Side-chain preferences of a nanobody against an Mrr-like domain

The target is a bacterial protein containing a restriction system protein Mrr-like N-terminal domain, and the sequence used may represent only one domain of it. Its binding site is mostly helical, with an adjoining loop.

Target sequence: MAVRDVLRDWLVEALESLGGSGSVLEVSQEVWRLHQREIESAGDLLYTWQYDLRWAATVLRKTGVLADNSRGEPWTLARAGRARVE

Starting nanobody (VHH) sequence: QVQLVESGGGLVQAGGSLRLSCAASGSNFIISVMGWYRQAPGKQRELVAVIARDGSPVYADSVEGRSTISSDNAKNTVYLQLSSLKPEDTAVYYCNADVPKDPWDDDTDEYWGQGTQVTVSS

Computed backbone of the complex, before any changes:
Amino acid sequence: MAVRDVLRDWLVEALESLGGSGSVLEVSQEVWRLHQREIESAGDLLYTWQYDLRWAATVLRKTGVLADNSRGEPWTLARAGRARVE
Amino acid sequence: QVQLVESGGGLVQAGGSLRLSCAASGSNFIISVMGWYRQAPGKQRELVAVIARDGSPVYADSVEGRSTISSDNAKNTVYLQLSSLKPEDTAVYYCNADVPKDPWDDDTDEYWGQGTQVTVSS
């Protein structure tokens, strides 16, 4: 499995950690906080991961995992994609 | 402006295969995600497969194991190989592409092709 495949999982993980929604910056910071060591040790990923994250977000919107968002709005887990908390 | 042109649709017997192609053209653009949707008569359009610029694919459950999406980023072209075709795969297949306005933007312009008909006879 390519290293880039994990960014979709990490993006979802970060959003769950942030309560289901976060700005691109907030999500980026949370992914870094959770996975800095993996990113630093994966060669090219250290330099490309933020582009890859945006590509992952686009895929997740197209697959219905993230809600559609307008320019400048936070990335938000879709209702069906959100973990049930209670 | 980006234009998407599909090819490769047609009539095929159940159990057969088709290869769809979609080429993007225009000036000064980069595609972040490209792929295929389909719409059968009387049904909502559904995702079939998408591939990100990094080569990372995602497939709908209905075609997983029976399809392969690939891309040639230098040609801005995506390919969808469908095999073991069933009558329920009959639909208009639409090429779709997301083009970021700026590499750091979280916003993209979305483009659609005109569609290509795939008909699978029993």

All structures and binding effects described here are computed predictions, not experimental observations. Numbering is sequential along each chain, and residues belong to the nanobody unless marked as the target's.

In the starting model, CDR1 rests on target W55, T58, V59 and K62, CDR2 reaches target R4 and R8, and CDR3 extends across target Y51 and R54 to the loop. Each candidate mutates the template, the best design so far, which is initially the starting nanobody.

1. D98N with E110R leaves computed binding about level, and the template stays. Both CDR3 acids originally form salt bridges with target K62. N98 substitutes a hydrogen bond, while R110 only grazes target E86, suggesting that neutral polar partners can serve this lysine.

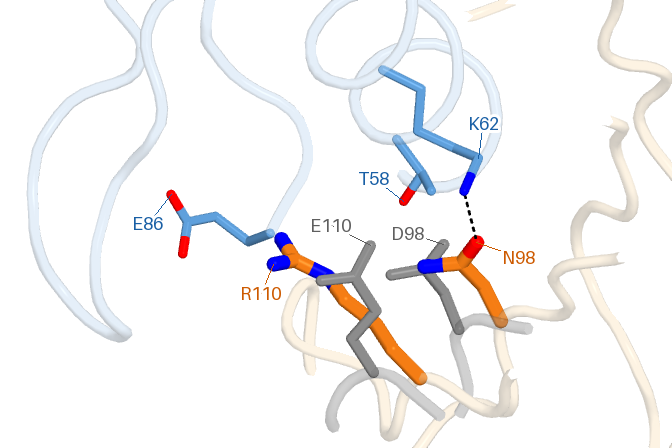
D98N and E110R with target T58, K62 and E86, showing old side chains in gray, new ones in orange and target residues in blue. These views use one predicted model apiece and draw its polar contacts as dashes; the text counts only contacts that most of the models share.

2. With S56Y and E110Y, computed binding goes down. In the template, S56 of CDR2 hydrogen-bonds to target R8 and E110 pairs with target K62. Bulky rings may suit these polar sites poorly, although the candidate cannot be placed reliably.

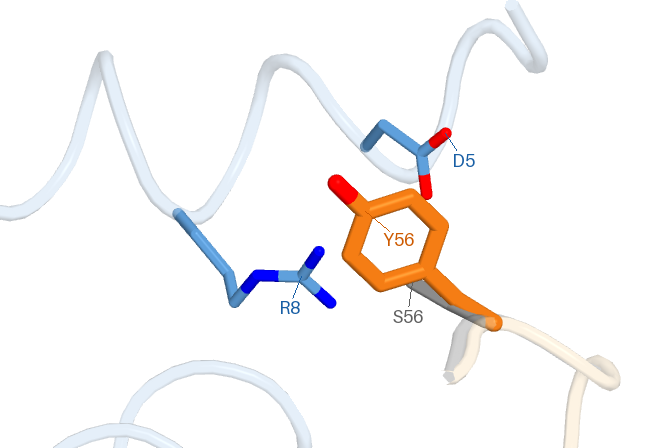
S56Y, laid onto the template's pose, with target D5 and R8.

3. The S56I, V58P candidate is predicted to bind more weakly. Isoleucine lacks the hydroxyl that bonds to target R8, and proline may distort CDR2 where V58 lies against target R8, V59 and T63. The new contacts are uncertain.

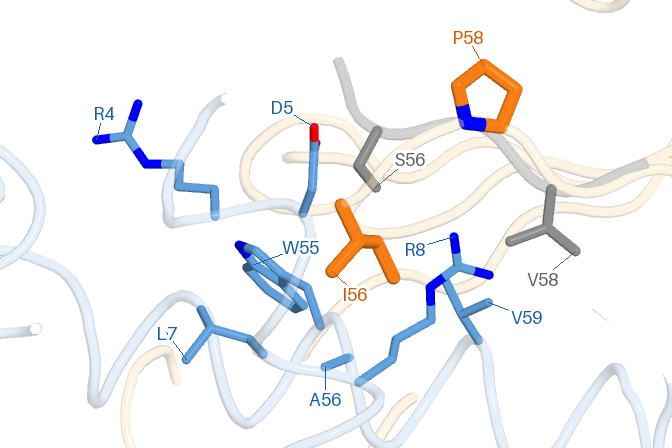
S56I and V58P with target R4, D5, R8 and V59.

4. W104T and D106E lower computed binding. In CDR3, W104 lies against target Q50, Y51 and R54, and D106 against target V24 and W75. No dependable pose emerges, but threonine probably cannot replace the broad surface of tryptophan.

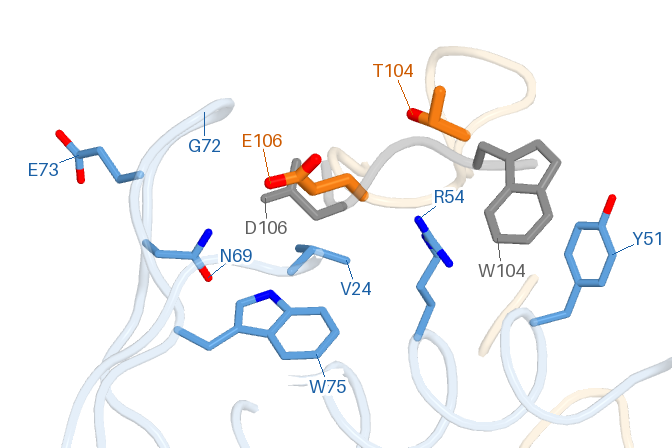
W104T and D106E with target V24, Y51, R54 and W75.

5. For V33I with V58E, computed binding goes down. V33 of CDR1 nestles against target T58, V59 and K62, and V58 also touches target V59. Added bulk or charge may disturb this largely nonpolar packing, though the resulting arrangement is unclear.

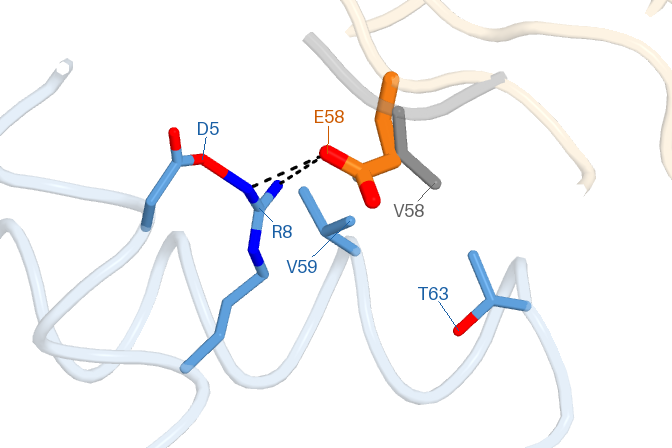
V58E with target R8, V59 and T63.

6. Pairing V58E with D106V weakens predicted binding. Glutamate might in principle pair with target R8, but no trustworthy pose supports this. Losing valine's packing or aspartate's fit against target V24 and W75 could be responsible.

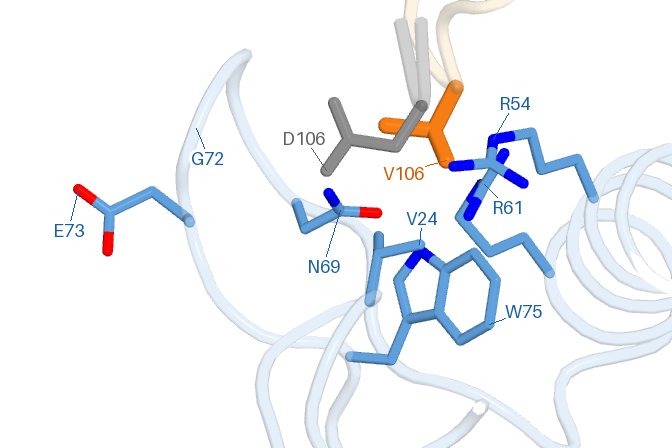
D106V with target V24, R61 and W75.

7. S32G with D106F leaves computed binding essentially unchanged, so neither is kept. The pose shifts: residue 106 leaves target V24 and W75 for target Y51 and R54. Target W55 loses contact with binder R53 and nearly all with residue 32 but gains binder V33, while S56 adds backbone hydrogen bonds with target D5 and R8. Gains and losses appear to cancel.

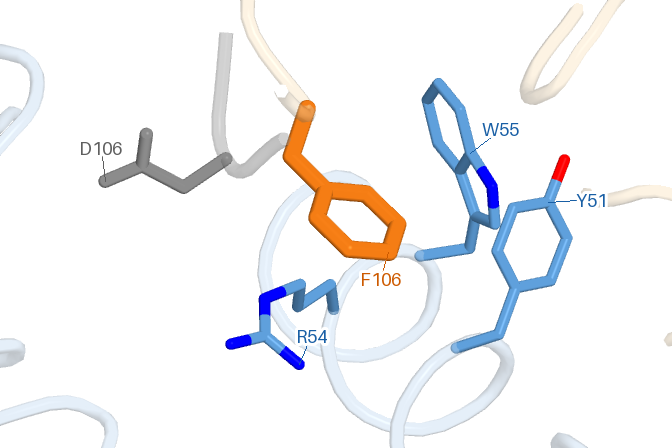
D106F with target Y51, R54 and W55, the old binder laid onto the new pose.

8. With R53L and V58Q, the nanobody is predicted to bind more weakly. R53 of CDR2 originally leans on target W55, a contact leucine may not reproduce, and glutamine makes position 58 polar. Without a settled pose, either explanation is tentative.

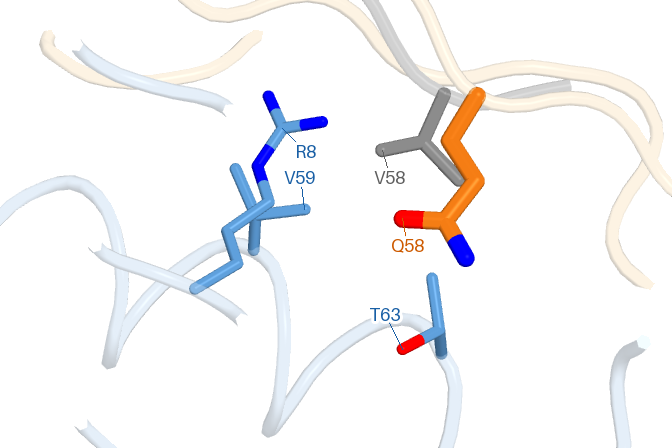
V58Q with target R8, V59 and T63.

9. V50T and V58I send computed binding sharply down. The original CDR2 valines touch target K62 and target R8, V59 and T63, respectively. The new geometry is unresolved, and the old contacts do not explain so large a loss from such conservative mutations.

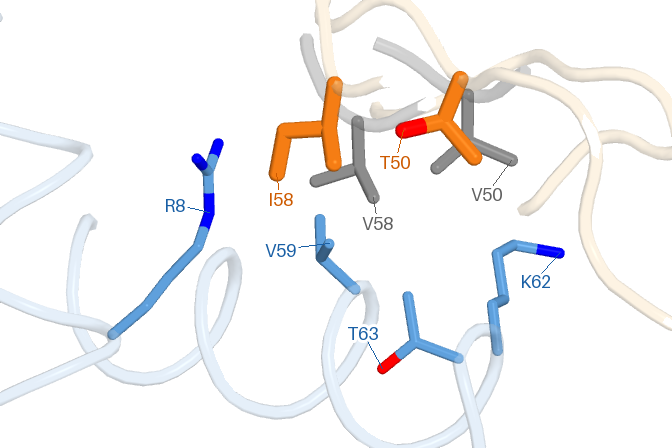
V50T and V58I with target R8, V59, K62 and T63.

10. Computed binding falls with S32L and D106L. Leucine may crowd target W55, which the small S32 touches, or fit poorly beside target V24 and W75. Neither leucine can be located with confidence.

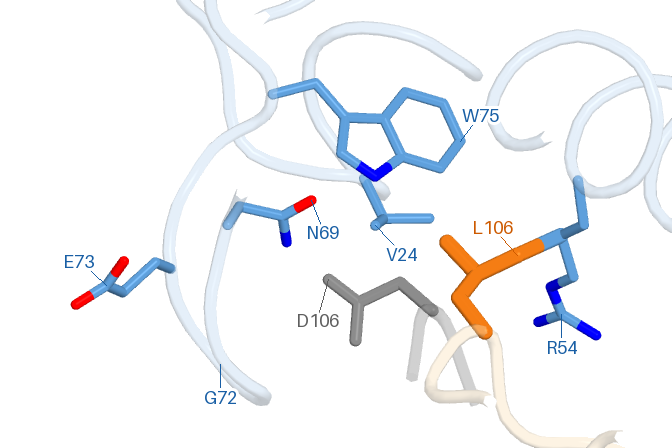
D106L with target V24, R54 and W75.

11. S32Y with V58L is predicted to bind more weakly. Both mutations enlarge side chains already touching the target, at its W55 and V59 respectively. Crowding is plausible, although the pose is in doubt.

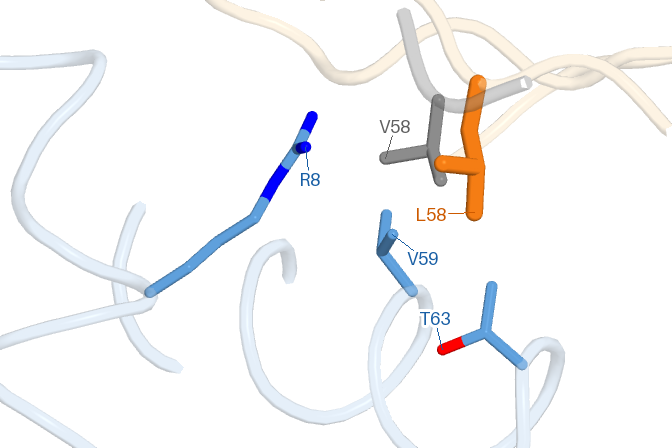
V58L with target R8, V59 and T63.

12. V33L and P103L bring computed binding down. Leucine may overfill the space beside target T58, V59 and K62, while replacing P103, which touches target Y51, may loosen CDR3. No firm structure distinguishes these possibilities.

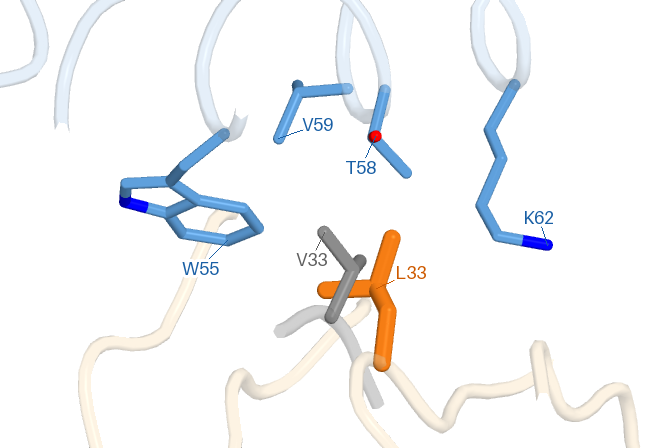
V33L with target W55, T58, V59 and K62.

13. The V33R, V50Q candidate is predicted to bind far more weakly. Two compact valines flanking target K62 become long polar residues. Their placement is uncertain, but lost packing and repulsion between arginine and lysine could both contribute.

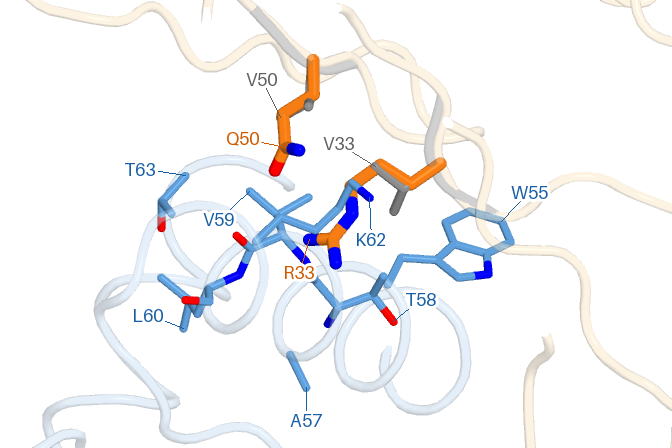
V33R and V50Q, laid onto the template's pose, with target T58, V59 and K62.

14. With V33K and E110Y, computed binding drops steeply. Judged from the template alone, since the new pose is unreliable, the pair puts a positive charge beside target K62 while removing one of its acidic partners.

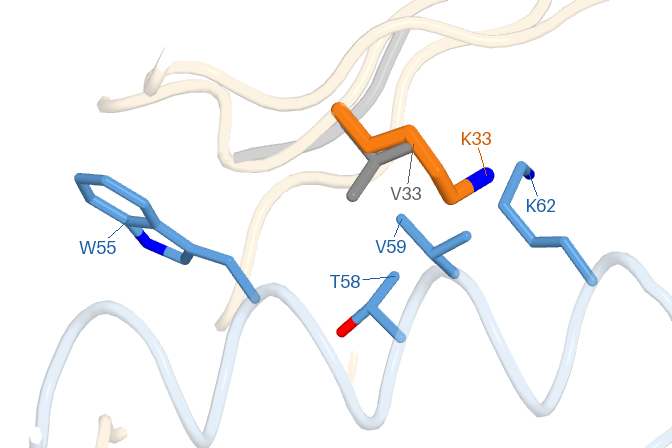
V33K, laid onto the template's pose, with target T58, V59 and K62.

15. S32D with N96H reduces computed binding. Aspartate brings charge to the contact with target W55, and histidine may not preserve the hydrogen bond from N96 of CDR3 to target K62. The replacements' contacts remain undetermined.

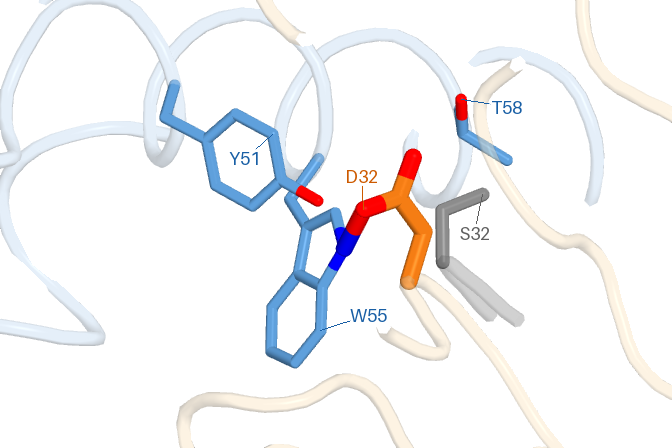
S32D with target Y51, W55 and T58.

16. For V33N and D98N, computed binding goes down. No clear pose results. Because D98N is tolerated in candidate 1, suspicion falls on exchanging valine's nonpolar contact with target T58, V59 and K62 for an amide.

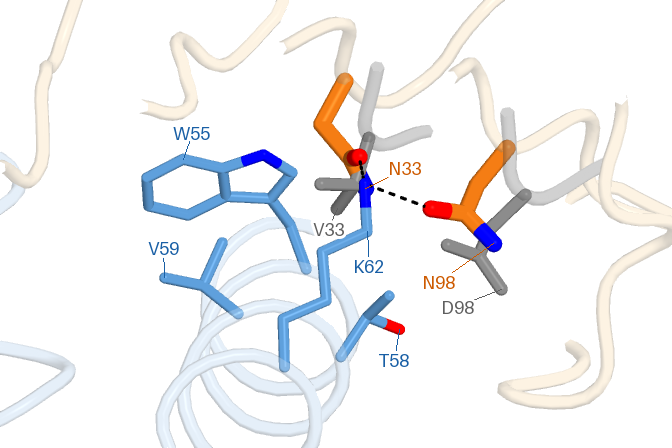
V33N and D98N with target T58, V59 and K62.

17. With D54N and K101E, computed binding goes up greatly, and this candidate becomes the template. D54 of CDR2 sits close to the similarly charged target D52, whereas N54 hydrogen-bonds to it and still touches target W55. D107 also gains a hydrogen bond to the backbone of target R71. Relief of repulsion is a likely explanation, although E101, which like K101 makes no steady contact here, may contribute through its charge.

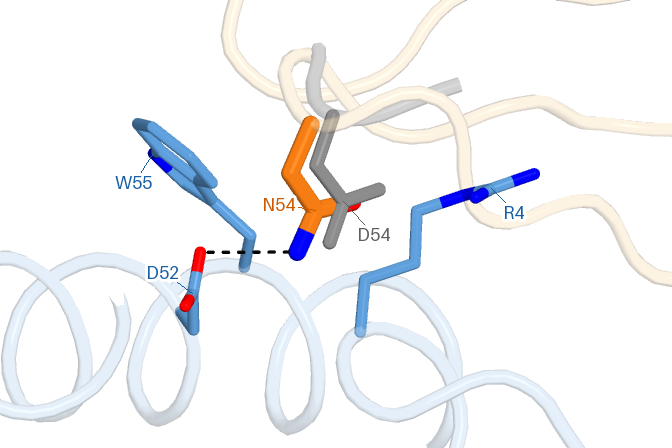
D54N with target R4, D52 and W55.

18. The N54V, D107W candidate is predicted to bind much more weakly than the new template and is set aside. Valine keeps the contact with target W55 but loses the hydrogen bond to target D52. W107 spreads over target N69, S70 and R71 without aspartate's bond to the backbone. The extra packing apparently cannot repay the lost polar interactions.

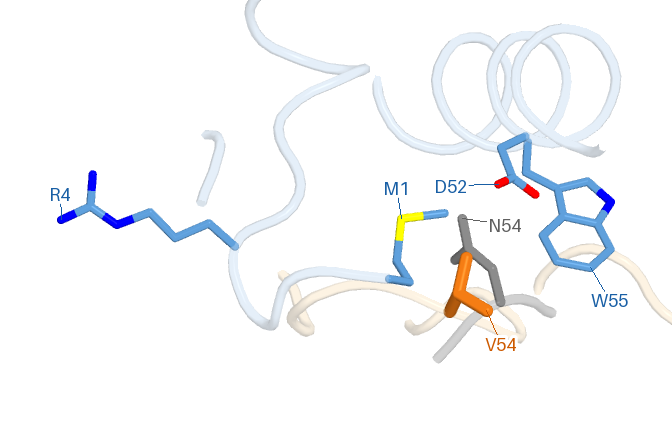
N54V with target R4, D52 and W55.

19. The D98N, D107Y candidate is predicted to bind more tightly and becomes the template. N98 trades the salt bridge with target K62 for a hydrogen bond, while Y107 stays against target R71 but gives up the bond to its backbone. Tyrosine often pairs well with arginine, yet the contacts neither explain the gain clearly nor assign it to one mutation.

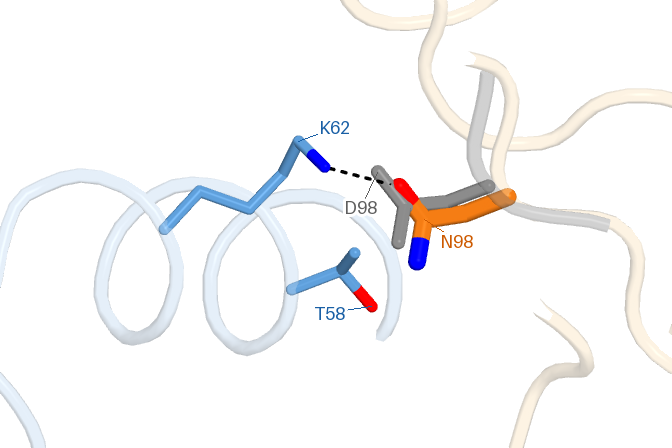
D98N with target T58 and K62.

Candidate 19 is the best design overall, carrying D54N, D98N, K101E and D107Y. It is predicted to bind far more tightly than the starting nanobody, with moderate confidence in the modelled interface.

Final sequence: QVQLVESGGGLVQAGGSLRLSCAASGSNFIISVMGWYRQAPGKQRELVAVIARNGSPVYADSVEGRSTISSDNAKNTVYLQLSSLKPEDTAVYYCNANVPEDPWDDYTDEYWGQGTQVTVSS

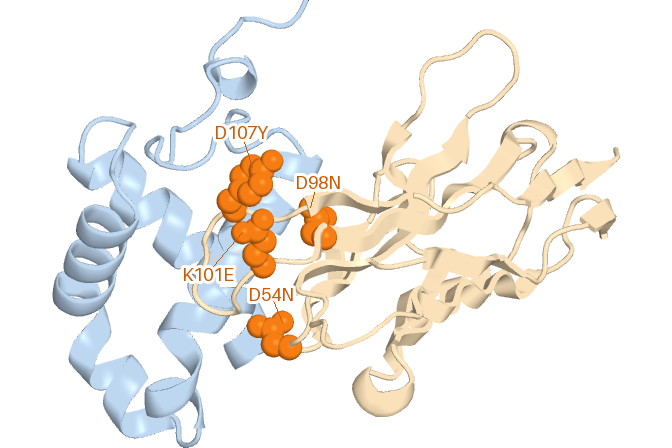
The final complex, with the target in pale blue, the nanobody in pale orange and side chains that differ from the start as orange spheres.

The predictions favor a neutral hydrogen-bonding side chain at position 54, facing target D52, over an acid or a nonpolar residue. Around target K62 they favor the polar partners Y37, N96, N98 and E110, with no need for a charge at 98. Compact valines remain at 33, 50 and 58, and small serines at 32, against target W55, and 56, bonded to target D5 and R8. In CDR3, W104 supplies a broad aromatic surface for target Q50, Y51 and R54, and D106 meets target V24 and W75. In the final model, target R71 lies against binder Y107 and forms salt bridges with binder E101 and D105.

The predictions argue most strongly against a positive charge at 33, a polar replacement at 50 and the loss of the hydrogen bond at 54. Every candidate that alters V33 or V58, even conservatively, also has weaker computed binding. Since all mutations are made in pairs, these preferences for individual positions remain inferences.